Substitutions in a nanobody against the addiction module toxin RelE

The target was the addiction module toxin RelE from unclassified Candidatus Omnitrophota, possibly a single domain of it: MYEVILEPRAERELDKVQGDIFPKIDKAILALSKNPRPFGVKKLDEKLHRFRVQDWRVIYAILDKEAKILILRIVRRNEKTYKEL

The starting nanobody, numbered sequentially along the chain, was: QVQLVESVGGLVQPGDSLRLSCAASGPTFDDLDMAWFRQVPGKEREFVSHISSYGATLYADSVEGRFTISRDSAKRTVYLQMNTLAPEDTAAYYCAATPKKNYTFPSGKGWDSWGQGTLVTVSS

Predicted structure:
């Protein structure tokens, strides 16, 4: 089971999430602790991954040796993202 | 500051059921993420189950399908229904809570408040 850590920016971004999407994002992040690479995840580079919850994207790093996941960003598709990738 | 009080545990037979409760004092029960952990003496504490403030649940593989976590906002209480108990489930059970989003289940880090623990013994 992986330890999942909200990095400060992702924590602030999660605090801004409103409405019924929040429980869905919460559940999806909880599930990462048991499965760091869920079906449909996109690998962005060596450690970075992205999954979607409806309009929202969760960007995270997997540290397999430490059994840790760092949640880096939680962004909506229609908003400006850090990198607009 | 939240105080947590677990129900009395018990001594049961293999295959029995037992329900634990964890009552939370304080003004913000609906903001709390809550979890159950367990510990066998001489071993590391292990994650059992989690329920978020929004009702999302997570279970350790060893208990999934047998244990059910739930919450009751009116009673400010989280429950752990333990079915099909086996000797391997013998441990001290602890409830934990935090008002912050916390996903650090294996380590038990980031949990602000802990109960004193309650012993569940399943005879072998």
């Amino acid at each position: 089971m992986y330890e999942v850590i909200l990095e400060p920016r992702a924590e602030r971004e999660l605090d801004k999430v409103q409405g019924d999407i929040f429980p869905k994002i919460d559940k999806a992040i909880l599930a990462l602790s048991k499965n760091p690479r869920p079906f449909g995840v996109k690998k962005l580079d060596e450690k970075l991954h992205r999954f979607r919850v409806q309009d929202w994207r969760v960007i995270y790093a997997i540290l397999d040796k430490e059994a840790k996941i760092l949640i880096l960003r939680i962004v909506r598709r229609n908003e400006k993202t850090y990198k607009e990738l | 500051q939240v105080q947590l009080v677990e129900s009395v545990g018990g001594l049961v037979q293999p295959g029995d059921s037992l329900r634990l409760s964890c009552a939370a004092s304080g003004p913000t029960f609906d903001d709390l993420d809550m979890a159950w952990f367990r510990q066998v003496p001489g071993k590391e504490r292990e994650f059992v189950s989690h329920i978020s403030s929004y009702g999302a649940t997570l279970y350790a593989d060893s208990v999934e399908g047998r244990f059910t976590i739930s919450r009751d906002s009116a009673k400010r209480t989280v429950y752990l229904q333990m079915n099909t108990l086996a000797p391997e489930d013998t441990a001290a059970y602890y409830c934990a809570a935090t008002p912050k989003k916390n996903y650090t289940f294996p380590s038990g880090k980031g949990w602000d408040s802990w109960g004193q623990g309650t012993l569940v013994t399943v005879s072998s």

All structures and binding outcomes here came from prediction, and none was measured.

Within the binder, the L58Q and Y103K substitutions together sharply decreased predicted affinity for the target. In the starting design, Leu58 in CDR2 had rested against target Lys34. Tyr103 in CDR3 had paired its backbone with target Val4, nestled among Val4, Leu6, Ile29 and Leu30, and hydrogen-bonded to Asp26. The variant could not be placed reliably on the target, so it had no new contacts to read. A charged lysine was probably a poor substitute for an aromatic ring among those nonpolar side chains, although L58Q may have shared in the loss. The starting sequence remained the working design.

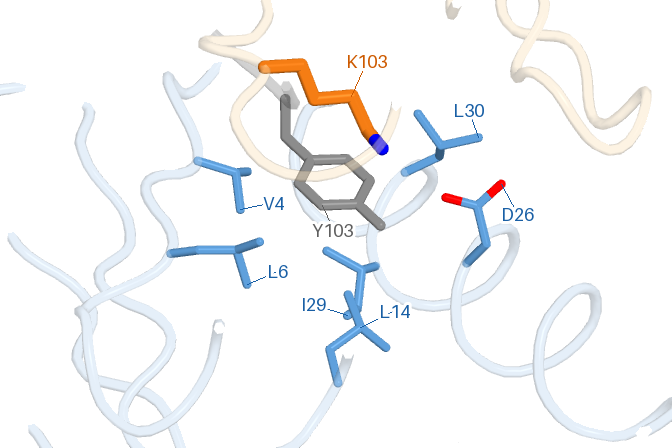
Y103K, laid onto the earlier design's pose near target Val4, Leu6, Asp26, Ile29 and Leu30, with the old side chain in gray, the new one in orange and target residues in blue. Here and below, any dashes link polar atoms that lie close in one sampled model; the description keeps to bonds found in a majority of the models.

Given K101D and P106I, both in CDR3, the next variant was expected to fall far short of the working design. Binder Lys101 had lain along target Leu14 and Phe22 while forming a salt bridge with Asp26, and Pro106 had covered target Met1, Tyr2 and Glu3. No dependable binding arrangement emerged. Aspartate would have put a negative charge near Asp26 and removed most of lysine's hydrocarbon stem, while isoleucine would have relaxed the backbone restraint that proline supplies. Either could have caused the loss, and neither was kept.

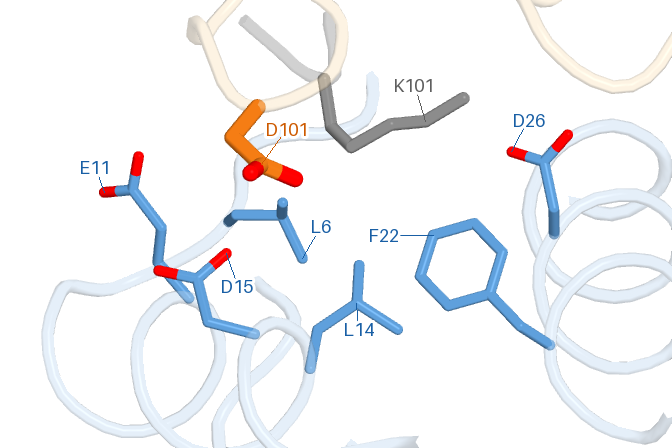
K101D, laid onto the earlier design's pose near target Leu14, Asp15, Phe22 and Asp26.

The CDR2 pair Y54Q and L58I was a predicted gain for binding. Binder Tyr54 had sat against target Phe22 and Pro23, and Gln54 kept that contact while extending it to Asp26. Ile58 held on to target Lys34, as leucine had, and also reached Leu30. The flexible glutamine and the differently branched isoleucine appeared to follow the target's helical surface more closely, though their contributions could not be separated. Both entered the working design.

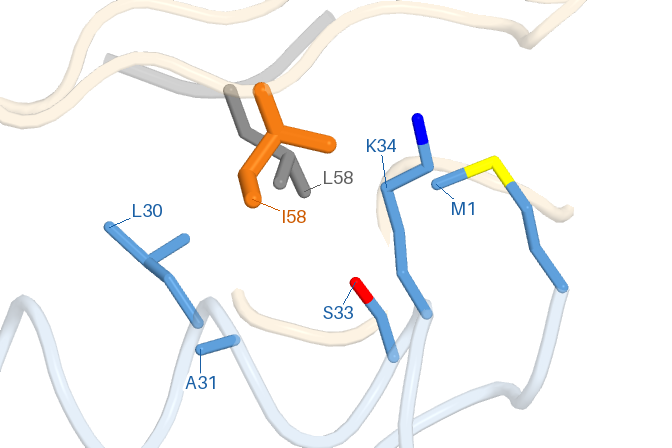
L58I beside target Leu30, Ser33 and Lys34.

The S107K variant, set against this working design, was predicted to bind about the same. Ser107 in CDR3 had only grazed target Glu3 at this stage. Lys107 lay against that glutamate, but the salt bridge that appeared came from another binder residue, Lys109. Exposed charge pairs often gain little because both partners must give up water, which may be why the added contacts made no clear difference. Ser107 was retained.

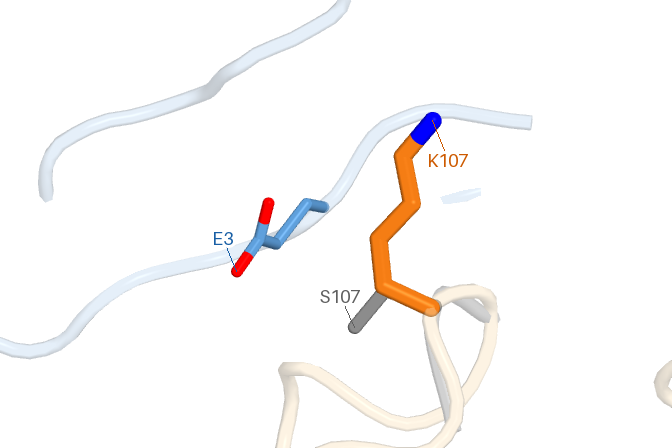
S107K next to target Glu3.

With A56Y and S107N in place, predicted binding fell steeply. Ala56 in CDR2 had touched target Lys27, and the much larger tyrosine touched both Lys27 and Leu30. Asn107 formed a hydrogen bond to target Glu3, which serine had been brushing. Elsewhere in the binder, Tyr103 moved snugly against target Asp26, but His50 lost its contact with Leu30. The new ring may have crowded His50 away, although the mostly added contacts did not account well for so large a drop. The pair was discarded.

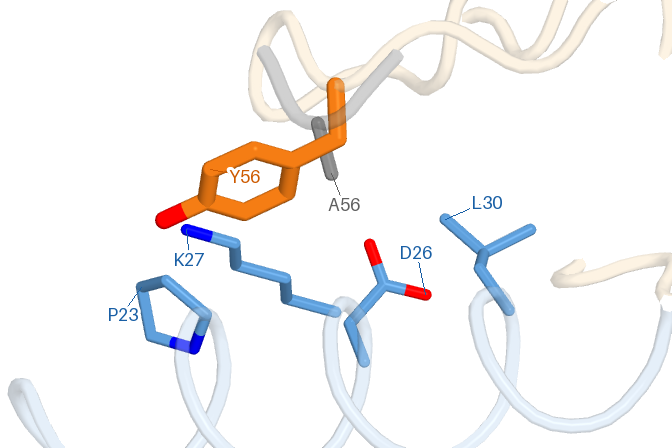
A56Y near target Asp26, Lys27 and Leu30.

Within the binder, S52K in CDR2 combined with F105L in CDR3 greatly lowered the computed affinity. Ser52 had hydrogen-bonded to target Asp26, and Phe105 had leaned on Leu30. The variant found no trustworthy position on the target. Although lysine complemented aspartate in charge, it may have been too long for a spot where a short hydroxyl already reached. This variant alone could not show whether the smaller leucine also mattered, and the working design was unchanged.

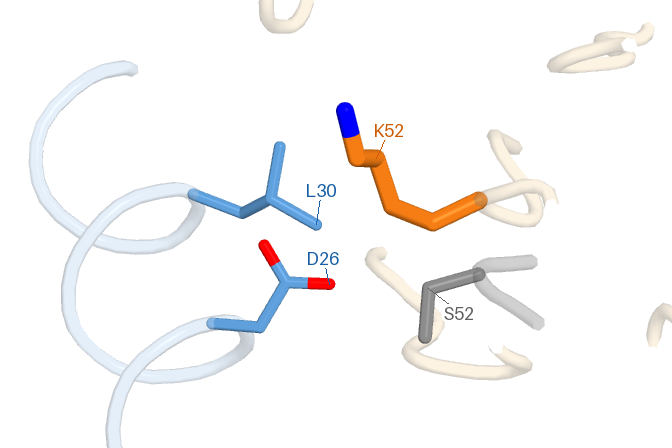
S52K near target Asp26 and Leu30.

Given D31N in CDR1 and N102G in CDR3, the variant was expected to bind far less well than the working design. Position 31 made no lasting contact with the target as either aspartate or asparagine. Asn102 had made none either, and Gly102 just skimmed target Val4, Ile5 and Leu6. The contacts did not explain the result. One possibility was that glycine loosened the loop between binder Lys101 and Tyr103, both closely engaged with the target. Neither substitution was carried forward.

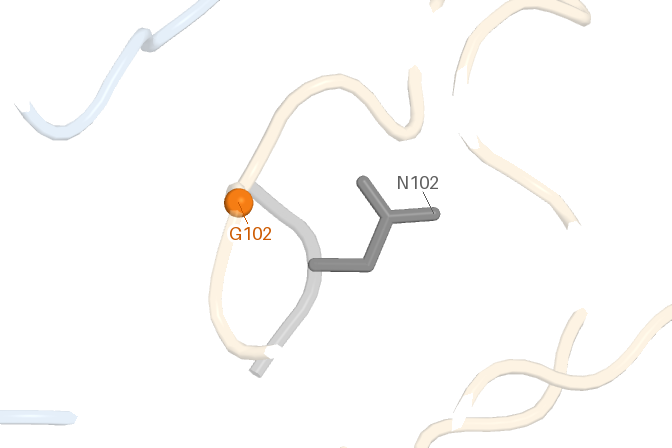
N102G, with no target residue close enough to be drawn.

S52T with Y59F, both in CDR2, was a large predicted loss for binding. Thr52 preserved serine's hydrogen bond to target Asp26 and also pressed against that residue. Phe59 preserved the backbone hydrogen bond that tyrosine had made to target Lys34. The only contact lost was in CDR3, between binder Pro106 and target Met1. Threonine's extra methyl group might have nudged the binder out of its seat, but these small differences left the size of the loss unexplained. Both were set aside.

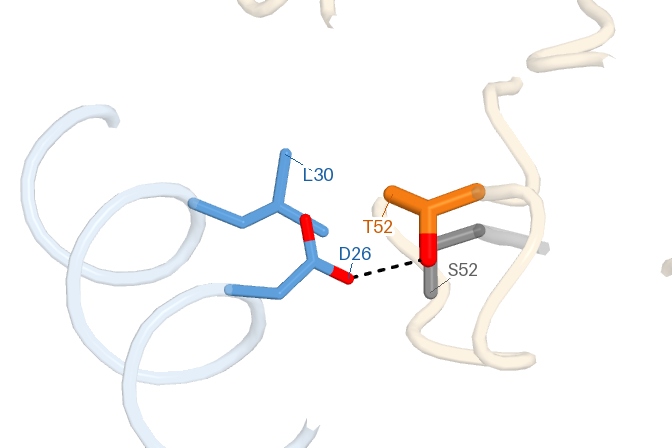
S52T near target Asp26 and Leu30.

The variant carrying S52K and Q54R, compared with the working design, was predicted to bind much more weakly. Lys52 gave up serine's hydrogen bond to target Asp26 and lay against Leu30, while binder His50 lost its own hold on Leu30. Arg54 kept only target Phe22, letting go of Pro23 and Asp26. Binder Lys101 left Phe22 and traded its salt bridge with Asp26 for one with Asp15, although Tyr103 gained contact with Asp26. Adding long, positive side chains near the aspartate thus seemed to disrupt the existing network. The pair was dropped.

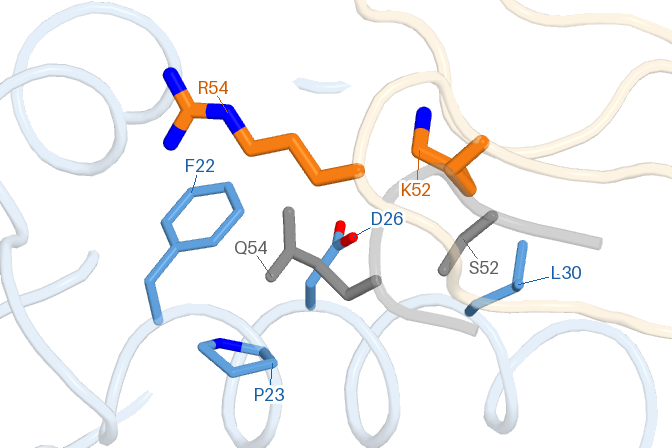
Q54R and S52K near target Phe22, Pro23, Asp26 and Leu30.

With I58D and Y103V in place, modelled binding dropped sharply, and no credible complex was obtained. Binder Ile58 had spanned target Leu30 and Lys34. Aspartate might have paired with the lysine but would have been a poor neighbor for the leucine. Valine at 103 was nonpolar, yet much shorter than the tyrosine that had stretched across target Val4, Leu6, Ile29 and Leu30, and it had no hydroxyl for Asp26. Both were plausible causes, and neither was kept.

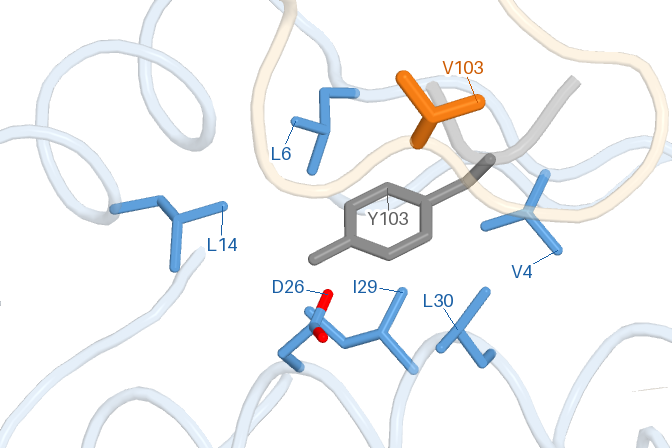
Y103V, laid onto the earlier design's pose near target Val4, Leu6, Asp26, Ile29 and Leu30.

Within the binder, the single substitution W111F increased predicted affinity for the target. Neither tryptophan nor phenylalanine at this CDR3 position made a persistent target contact, so the interface offered no direct explanation. The smaller ring may have let the loop settle more favorably against the body of the nanobody. Phe111 joined the working design.

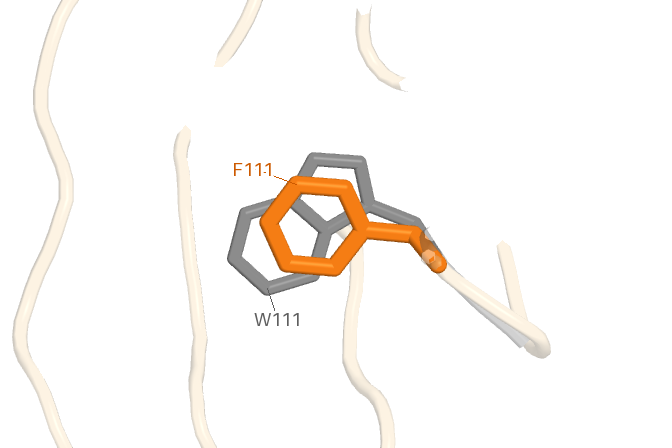
W111F, with no target residue close enough to be drawn.

Given Y103D alone, the variant was expected to trail the working design by a wide margin. Binder Tyr103 had still been paired with the backbone of target Val4, with its ring against Val4, Leu6, Asp26, Ile29 and Leu30 and a hydrogen bond to Asp26. With aspartate, the binder had no well-defined placement. Here the loss belonged to position 103 itself, probably because a short acid left the nonpolar patch uncovered and faced a like charge on Asp26. Tyr103 stayed.

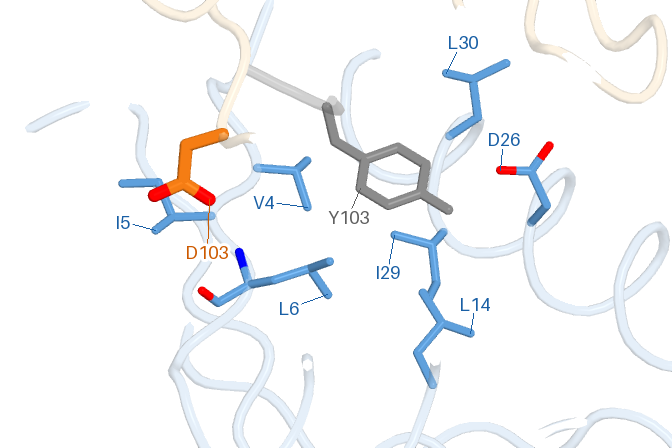
Y103D, laid onto the earlier design's pose near target Val4, Leu6, Asp26, Ile29 and Leu30.

Y59A together with F105L was a gain for predicted binding. Binder Ala59 kept the hydrogen bond to target Lys34, which came from the backbone and needed no ring. Phe105 had been touching target Met1 and Leu30, whereas Leu105 touched only Met1. Nearby, binder Thr104 gained a hydrogen bond to the backbone of target Val4, and Pro106 settled onto Tyr2 and Glu3. Less bulk may have let CDR3 lie closer along the target's first strand, though neither substitution could be credited alone. The result also pointed to S52K as the likelier problem in its earlier pairing with F105L. Ala59 and Leu105 were both carried forward.

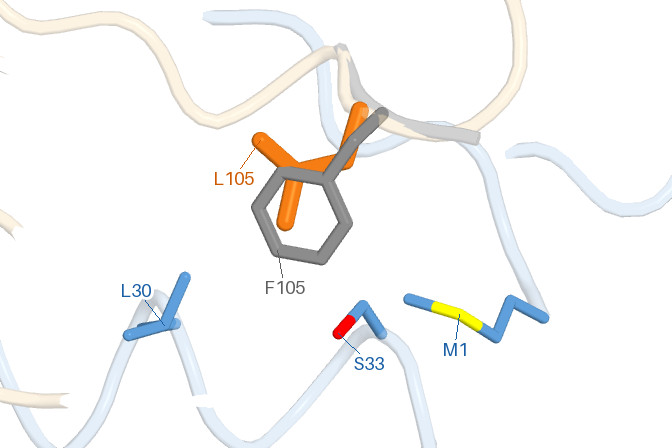
F105L near target Met1, Leu30 and Ser33.

The L105F and S107R variant, against the updated working design, was predicted to bind far more weakly. Restoring binder Phe105 added target Leu30 to the Met1 contact. Ser107 had by now been hydrogen-bonding to target Glu3 through both backbone and side chain, and Arg107 made no stable contact at all. The binder shifted, pulling its Lys101 off target Leu14 and Phe22 and breaking the backbone pairing of Thr104 with target Val4. The added bulk plausibly disturbed the close fit along the strand, and both substitutions were discarded.

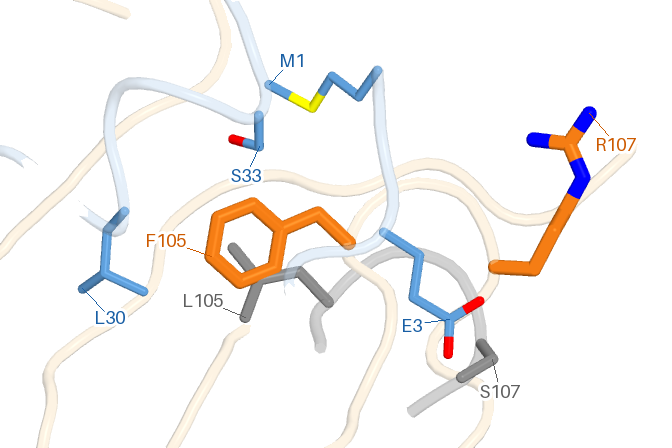
L105F and S107R near target Met1, Glu3, Leu30 and Ser33.

With Q54M and Y103I in place, computed binding fell heavily, and the variant's position on the target was uncertain. Binder Gln54 had lain against target Phe22, Pro23 and Asp26, and methionine offered similar length without the polar end. Isoleucine lacked both the broad ring with which Tyr103 had covered its nonpolar patch and the hydroxyl for Asp26. As with valine, a hydrophobic side chain seemed insufficient, although Q54M could have contributed. Neither was adopted.

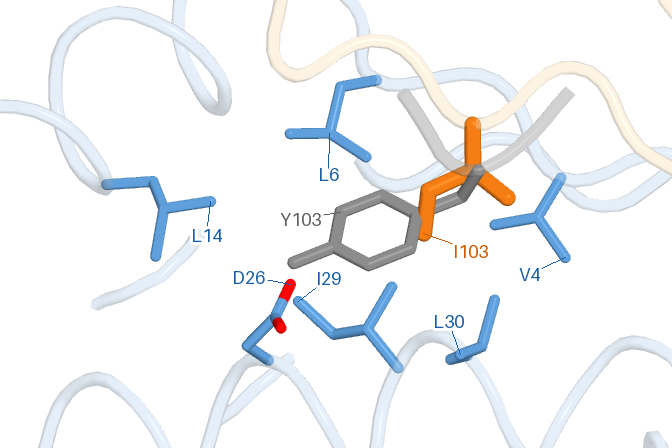
Y103I near target Val4, Leu6, Asp26, Ile29 and Leu30.

Within the binder, K100R left predicted affinity essentially unaltered. Lys100 in CDR3 had made only glancing contact with target Glu11, and arginine had no consistent partner. Exchanging one positive side chain for another at the rim of the interface apparently mattered little, and Lys100 was retained.

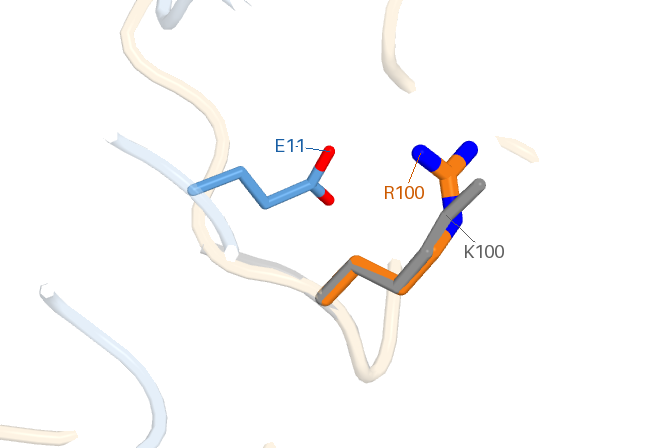
K100R near target Glu11.

Given P106T alone, the variant was expected to fall well below the working design. Binder Pro106 had rested across target Met1, Tyr2 and Glu3, and with threonine no reliable complex was predicted. Proline's ring probably supplied both a compact contact surface and a fixed bend in CDR3, which would also fit the loss in the earlier variant containing P106I. Pro106 stayed.

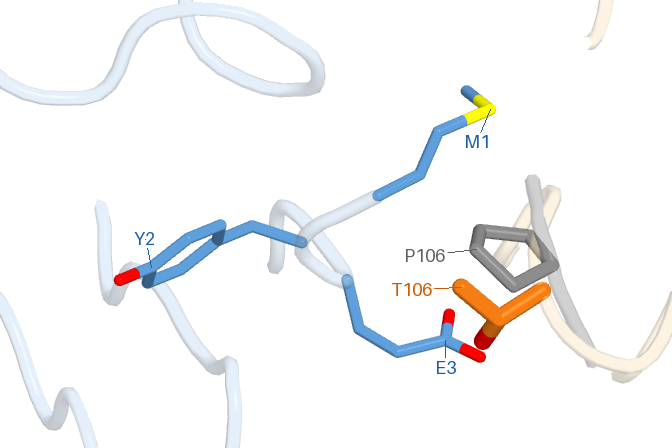
P106T, laid onto the earlier design's pose near target Met1, Tyr2 and Glu3.

The best design overall carried Y54Q, L58I, Y59A, F105L and W111F. It had a confidently modelled interface and was predicted to bind far better than the starting nanobody.

Its sequence was: QVQLVESVGGLVQPGDSLRLSCAASGPTFDDLDMAWFRQVPGKEREFVSHISSQGATIAADSVEGRFTISRDSAKRTVYLQMNTLAPEDTAAYYCAATPKKNYTLPSGKGFDSWGQGTLVTVSS

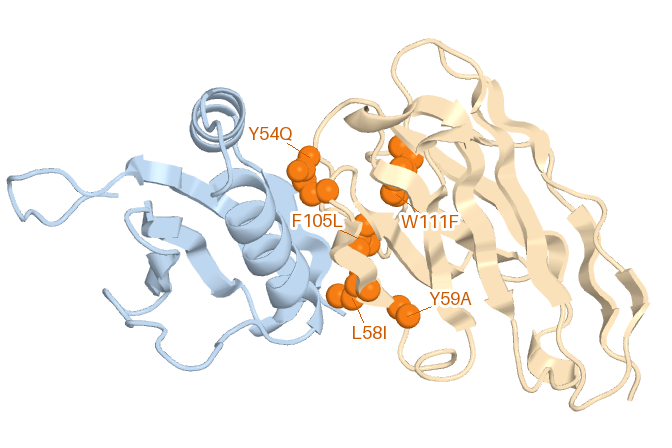
The whole final complex, with the target in pale blue, the binder in pale orange and the side chains that differ from the start as orange spheres.

The predictions favored a binder that gripped the target's first strand with CDR3 and the neighboring helical surface with CDR2. Target Asp26 was central, engaged by the hydroxyls of binder Ser52 and Tyr103 and the charge of Lys101. Position 103 called for tyrosine, whose ring also covered target Val4, Leu6, Ile29 and Leu30, and position 101 suited a long positive side chain lying along Leu14 and Phe22. Along the strand, the preferred arrangement had binder Thr104 pairing with the backbone of target Val4, Leu105 against Met1, a rigid Pro106 and a small Ser107 bonding to Glu3. Away from the target, phenylalanine was preferred to tryptophan at binder position 111.

In CDR2, the best design used modest side chains: His50 and Ile58 on target Leu30, Gln54 by Phe22 and Pro23, and Ala56 against Lys27. Target Lys34 was held by Ile58, the backbone of Ala59 and salt bridges from framework Asp61 and Glu64, while framework Phe47 met target Met1. The predictions argued most directly against replacing Tyr103 or Pro106. From paired substitutions, they also cautioned against enlarging positions 52 and 56, placing an acid at 58 or 101, glycine at 102, or arginine at 54 or 107. Extra contacts or complementary charges alone did not ensure better predicted binding.